The target was a bacterial polymerase nucleotidyl transferase domain-containing protein.

Target sequence: MLSLNIDRKSLEKICKDNQVEFLGVFGSVARGEDKPESDVDLLVRFAPDSRGGLFQLVIMESDLELLLGRKVDLLTEGFLSKYFRDEVVAEAKPIYVKTE

Starting nanobody, numbered sequentially: QVQLQESGGGLEQAGDSLRLSCAASGLTGSDVDSGWFRQAPGKEREFVAYISDDSSVTYYTNSVKGRFTISRDNAKNTVYLQMNSLKPEDTAVYYCAREAYYEGGYGYSSEDYWGQGTQVTVSS

This is the structural model for those sequences.
Amino acid sequence: MLSLNIDRKSLEKICKDNQVEFLGVFGSVARGEDKPESDVDLLVRFAPDSRGGLFQLVIMESDLELLLGRKVDLLTEGFLSKYFRDEVVAEAKPIYVKTE
Amino acid sequence: QVQLQESGGGLEQAGDSLRLSCAASGLTGSDVDSGWFRQAPGKEREFVAYISDDSSVTYYTNSVKGRFTISRDNAKNTVYLQMNSLKPEDTAVYYCAREAYYEGGYGYSSEDYWGQGTQVTVSS
């Protein structure tokens, strides 16, 4: 169970506005090892028809920082080193999944 | 092939204003999402401001809201950053960036275009 206090309506709006298919927590927060000042590591996967790109990622990160009240590192699978990708994907705990 | 050139940096005192320009060449006919980043000594590059391809959307990092304004002139293929009420904390190399389209829609593109940077120094 994640220790984050998340306004679910705001989170869903951010994710829908950004065409997110999956958003998950990994790293210290996912392992329950975080401190109040720890960064929140988030893994995002966008829908195939999303434009994607640099500014979408940095703006969404900024919006999530405001929502969570903590610094956020927002990463895609493609940004992860191949040495860590499988581990991060396996560790990630979903906080948003697009419903189908 | 796109080349971005920043200009307008310099040494200012706290409270002064400065306008940065980012002129693009080699890119034909297309407005693209653009923005500014900055990197202070010993720190990672951080996002500053964004403007959409049609200028209808702007976004700023919290530390510059109300002081900085991003704008664009598509006829000159140039993006600007008006920096008012400068603080010593604004001291950094400022980079402009233009987004390359990333096929597949799965996040950032390694082919995004970056300028060489212009130094802004603000003394107290």

All structures and binding changes were predicted by computation, not measured in the laboratory.

## Trial 1

Variant S34G + Y102W was predicted to be a weaker binder than its parent, the starting design. Binder residues S34 and Y102 had only grazed the target's F55 and R51, respectively. The variant gave no reliable pose, leaving the cause unclear.

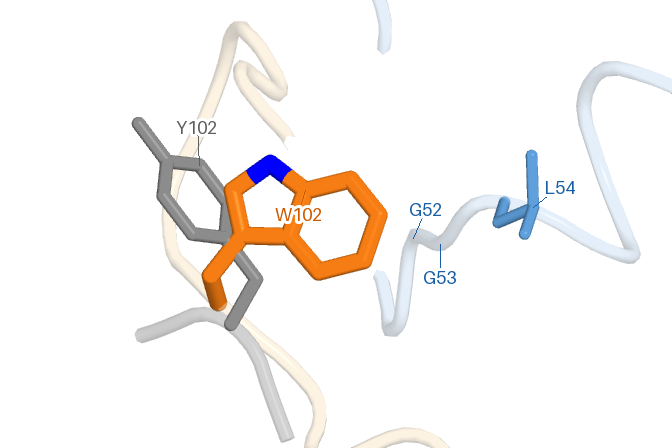
Y102W near target G52, G53 and L54, with the old side chain gray, the new one orange and target residues blue. Throughout, dashed lines are the polar contacts of just the one model drawn; the description keeps to bonds found in a majority of the models.

## Trial 2

S55G appeared neutral for predicted binding, and the parent was kept. Neither serine nor glycine at this CDR2 position made lasting contact with the target, which probably made the side chain dispensable.

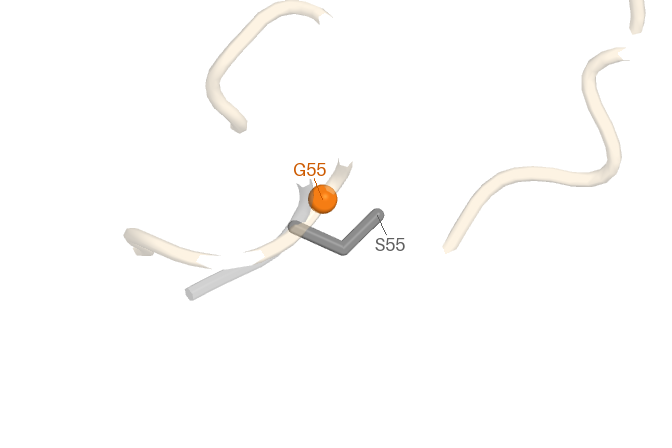
S55G, with no target residue close enough to draw.

## Trial 3

For D33P + E99Q + Y106R, computed binding was lower. In the parent, D33 had brushed target F55, E99 had packed against target G53 and F55, and Y106 had rested on target P48. Each substitution made the binder more positive, but without a dependable pose the loss could not be traced.

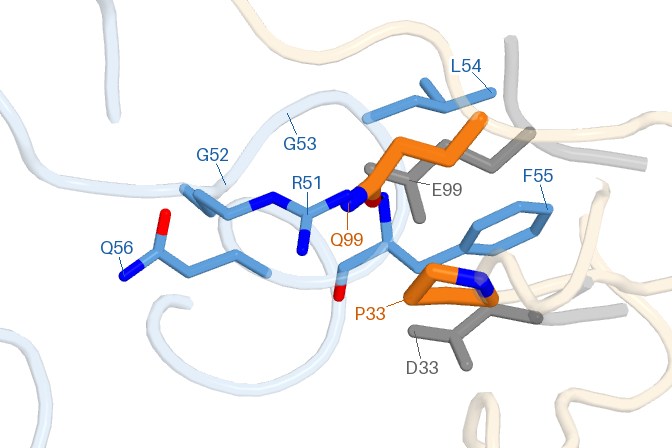
E99Q and D33P near target R51, G53 and F55.

## Trial 4

Computationally, the binder carrying A97V + G107K + Y108F bound comparably to the parent, which was retained. In CDR3, V97 packed more fully against target F55, and F108 added target G53 and L57 to the tyrosine's contacts with L54 and F79. Position 107, however, lost its backbone hydrogen bond to target G53. These effects may have cancelled.

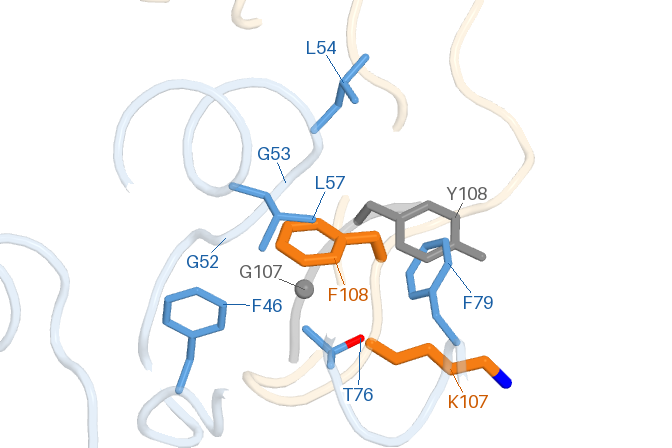
Y108F and G107K near target G53, L54, L57 and F79.

## Trial 5

Variant S52N + Y101F + G104I behaved as an improved binder in the model and became the parent. The pose shifted, and F101 lay against target R51 and G52, where the tyrosine had made no stable contact. Binder E99 gained a hydrogen bond to the backbone of target F55, while binder Y59 and Y108 settled against target D63 and R51, respectively. Neither N52 nor I104 engaged the target, but either could have influenced loop shape, so no single substitution could be credited.

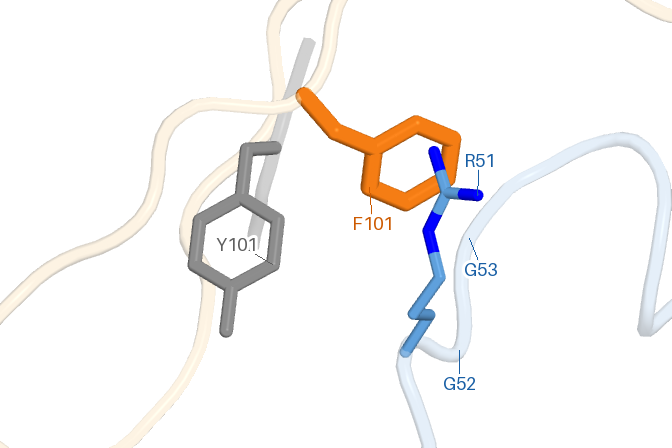
Y101F beside target R51, G52 and G53.

## Trial 6

F101Y + I104V seemed to leave predicted binding unchanged, and the parent stood. The restored tyrosine still packed against target R51, though not G52, and position 104 remained out of contact. In this pose, either aromatic ring apparently suited the arginine's flat guanidinium group and aliphatic stem.

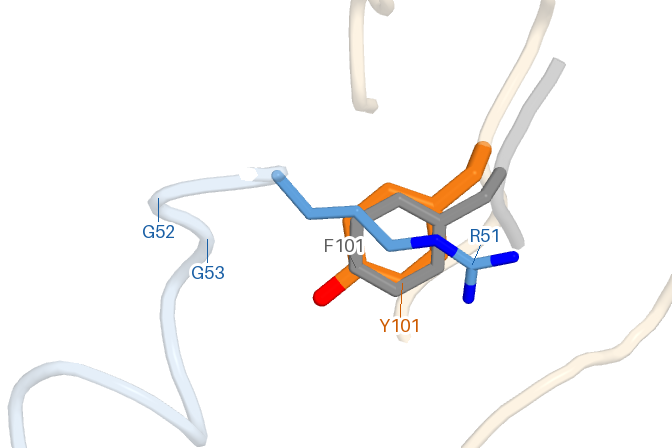
F101Y beside target R51, G52 and G53.

## Trial 7

For D33E, predicted binding was higher, and the substitution was carried forward. This CDR1 residue kept its packing against target F55 and gained a salt bridge with target R51. The extra methylene probably let it reach both, outweighing the loss of E99's hydrogen bond to F55 and of the packing of F101 and D112 against target G52 and L54, respectively.

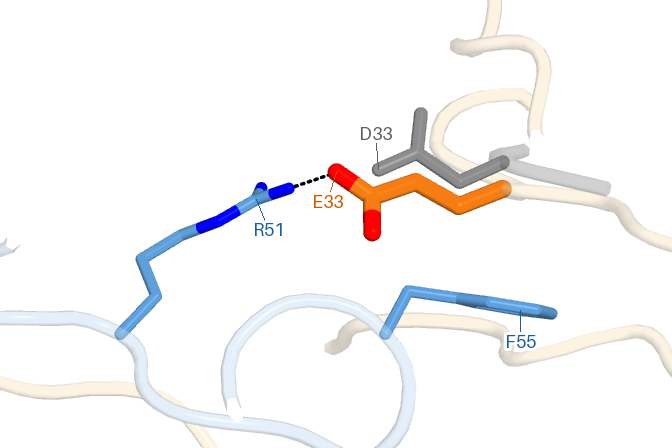
D33E with target R51 and F55.

## Trial 8

In the model, the binder carrying Y59M + E99T bound far less favorably than the parent. Methionine packed along the target helix at V58, I59 and S62 but could not replace the tyrosine's hydrogen bond to target D63. The shorter T99 kept a hydrogen bond to the backbone of target L54 but no longer packed against L54 or F55. A salt bridge between binder E44 and target K71 also disappeared. Either substitution could have driven the decline.

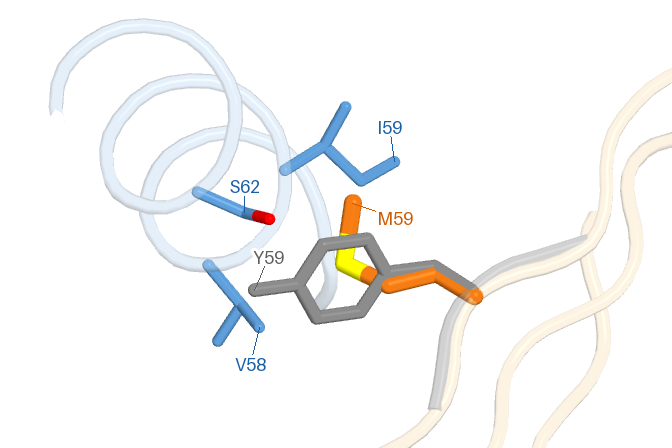
Y59M near target V58, I59 and S62, with the old binder laid onto the new pose.

## Trial 9

Variant Y108S was predicted to be equivalent to the parent and was not adopted. Serine only skimmed target R51, where the ring had packed, and the E33 salt bridge was lost, while binder D112 regained target L54. Neither the ring nor that bridge therefore appeared essential.

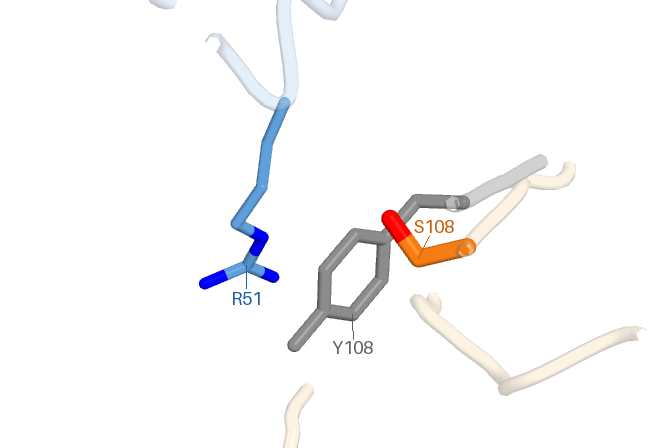
Y108S beside target R51.

## Trial 10

V57S + D112N seemed to help computed binding, and the variant became the parent. Binder position 57 stayed clear of the target, and N112, like the aspartate, only grazed target L54. Framework residue F47 gained packing against target F55. Removing a charge beside a leucine may have helped, but the direct contacts did not explain the gain.

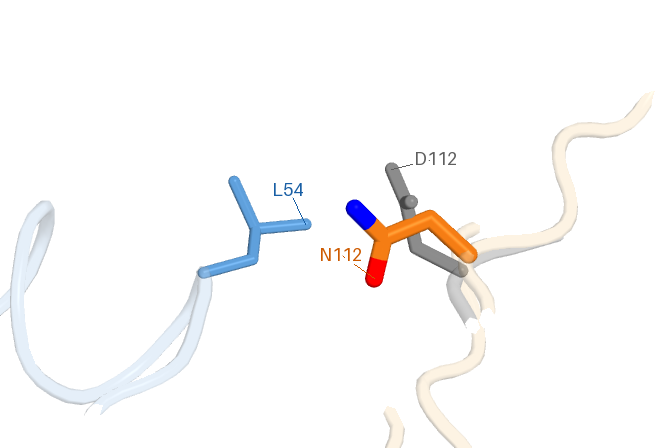
D112N beside target L54.

## Trial 11

For E33Q + Y50H, predicted binding held steady, leaving the parent in place. Glutamine gave up the salt bridge to target R51 but still packed against F55, suggesting that length mattered more than charge at position 33. In CDR2, histidine covered target F55 and I59 as tyrosine had.

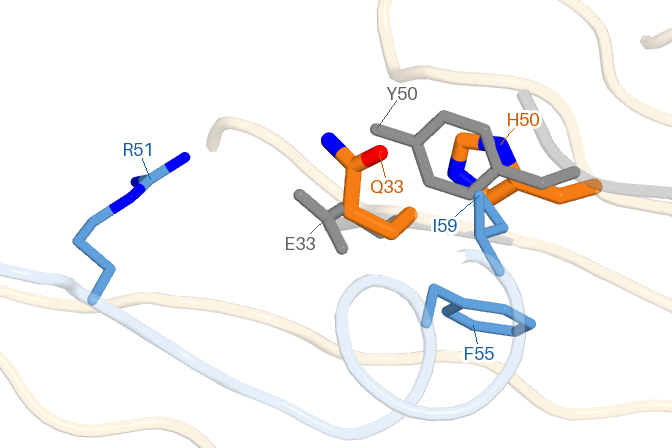
Y50H and E33Q with target R51, F55 and I59.

## Trial 12

Computationally, the binder carrying D31V + F101I bound less well than the parent. Valine removed a salt bridge from CDR1 to target R51, and isoleucine made only glancing contact with that arginine, whereas phenylalanine had covered both it and G53. Losing a charged partner and a flat packing surface together plausibly left R51 poorly held.

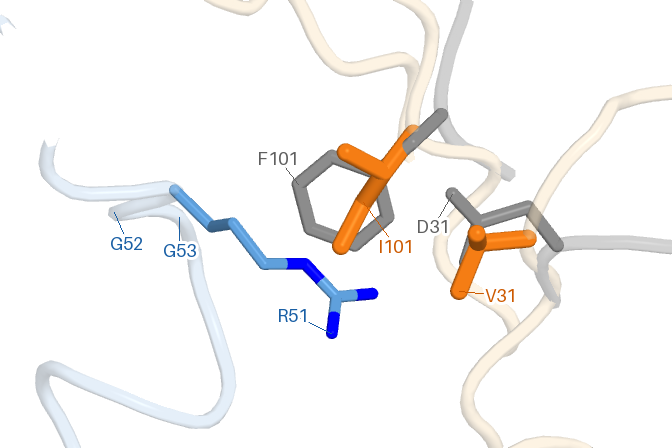
F101I and D31V near target R51, G52 and G53.

## Trial 13

Variant S34R + F101W behaved as a severely compromised binder in the prediction. Tryptophan spread across target R51, G52 and G53, while R34, like serine, merely brushed target F55. The E33 salt bridge and the packing of binder F47 against F55 were lost. A new positive charge near the binder's acidic residues, or the larger ring, may have disturbed the fit.

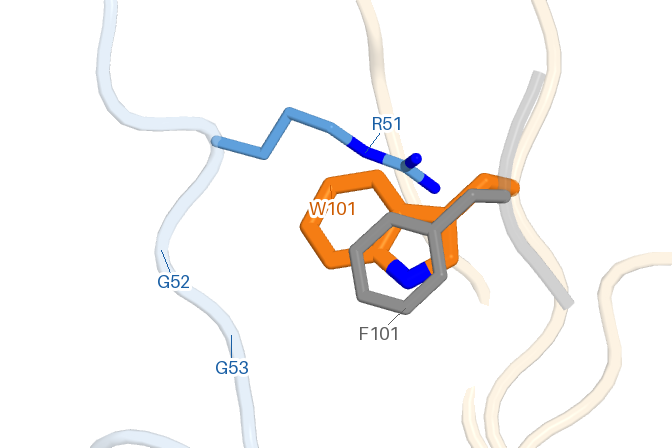
F101W against target R51, G52 and G53.

## Trial 14

S34Y + Y108K appeared to make little difference to predicted binding, and the parent was retained. Y34 stayed at the fringe of target F55, so bulk alone seemed tolerable there. K108 lost the tyrosine's contact with target R51, again suggesting that this ring contributed little.

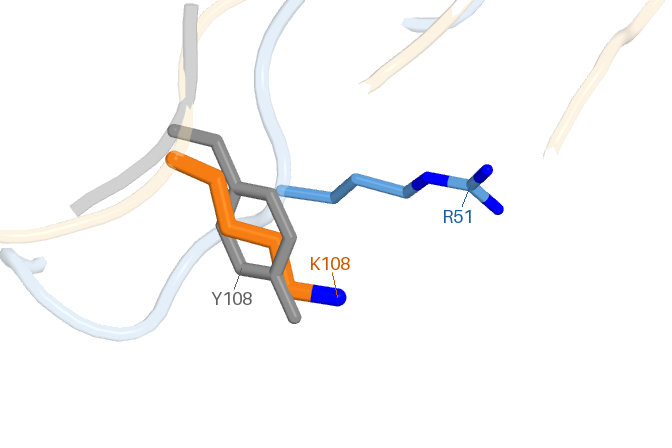
Y108K near target R51.

## Trial 15

For D31E + E33D + S34G, modelled binding was lower. E31 preserved its salt bridge with target R51, whereas the shortened D33 lost its own and kept only the packing against target F55. This agreed with the earlier benefit of lengthening residue 33, although G34, still peripheral, might also have loosened the binder's backbone.

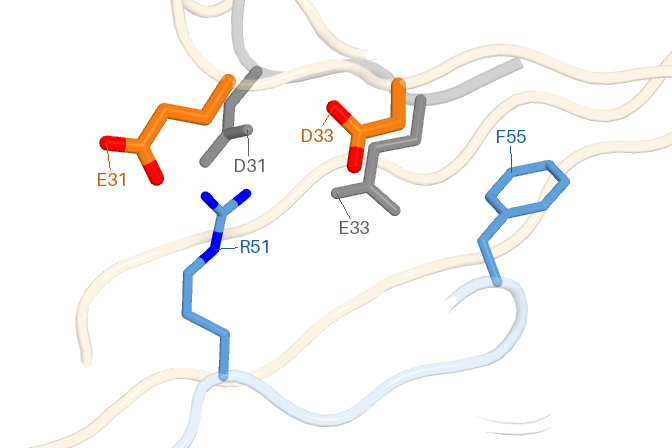
E33D and D31E with target R51 and F55.

## Trial 16

By computation, the binder carrying D31Q + S34M + Y50I compared unfavorably with the parent. Q31 replaced the salt bridge to target R51 with a hydrogen bond and packing. M34 stayed marginal, and I50 still met target F55 and I59. Elsewhere, contacts rearranged, with binder F37 losing target L54 and binder Y59 losing its hydrogen bond to target S62. The missing charge or the missing ring could have been responsible.

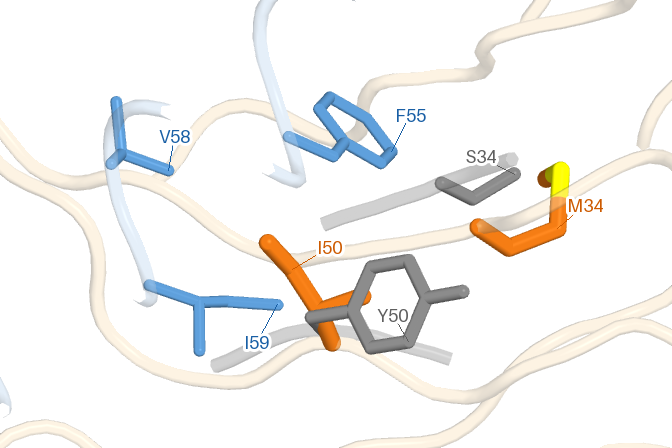
Y50I and S34M near target F55, V58 and I59.

## Trial 17

Variant Y59R + F101G + Y108S was predicted to be a poorer binder. R59 formed a salt bridge with target D63 but gave up the tyrosine's packing and hydrogen bonding at target S62. Both CDR3 positions lost contact with target R51, as did the salt bridge from binder D31. Since Y108S alone had been tolerated in an earlier parent, positions 59 and 101 were the likelier causes.

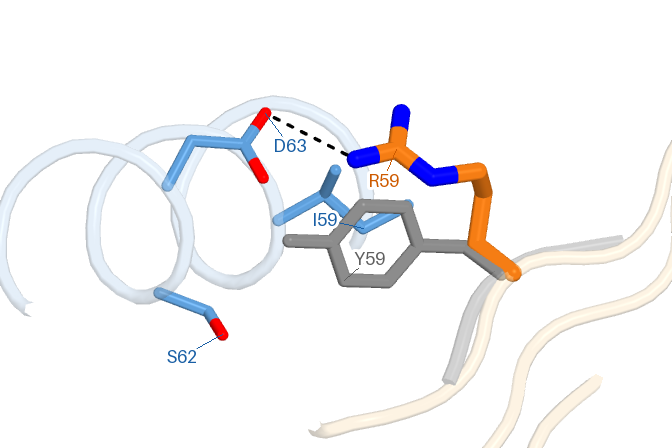
Y59R beside target I59, S62 and D63.

## What the predictions favored

The best design came from trial 10 and carried D33E + S52N + V57S + Y101F + G104I + D112N. Its predicted binding was far better than that of the starting nanobody, with moderate confidence in the interface.

Final sequence: QVQLQESGGGLEQAGDSLRLSCAASGLTGSDVESGWFRQAPGKEREFVAYINDDSSSTYYTNSVKGRFTISRDNAKNTVYLQMNSLKPEDTAVYYCAREAFYEIGYGYSSENYWGQGTQVTVSS

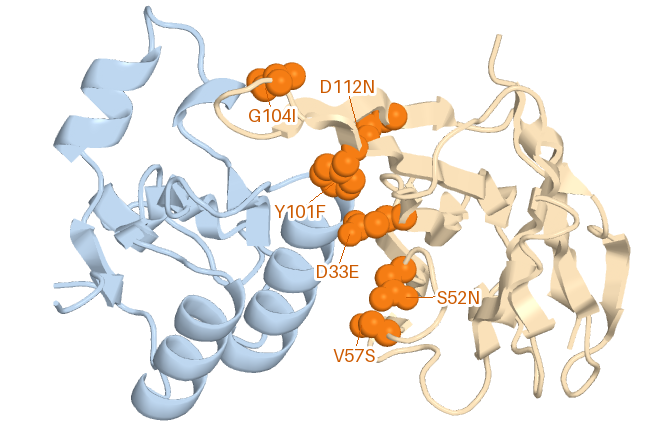
The final complex, with the target pale blue, the binder pale orange and the side chains that differ from the start as orange spheres.

The predictions favored aromatic cover for the target's hydrophobic helical patch of L54, F55, V58 and I59. This came from binder Y50 and the framework residues F37, F47 and W114, although the framework trio was never varied. At the patch's edges, binder Y59 hydrogen-bonded to target S62 and D63, and E99 to the backbone of target L54. Around target R51, the preferred set was aspartate at binder position 31, glutamate or possibly glutamine at 33, and phenylalanine or tyrosine at 101. Position 108 was permissive.

The changes to avoid were shortening residue 33, replacing D31, Y59 or E99, removing the ring at 50 or 101, and combining R34 with W101. Most of these appeared only alongside other substitutions, so their individual predicted costs remained uncertain.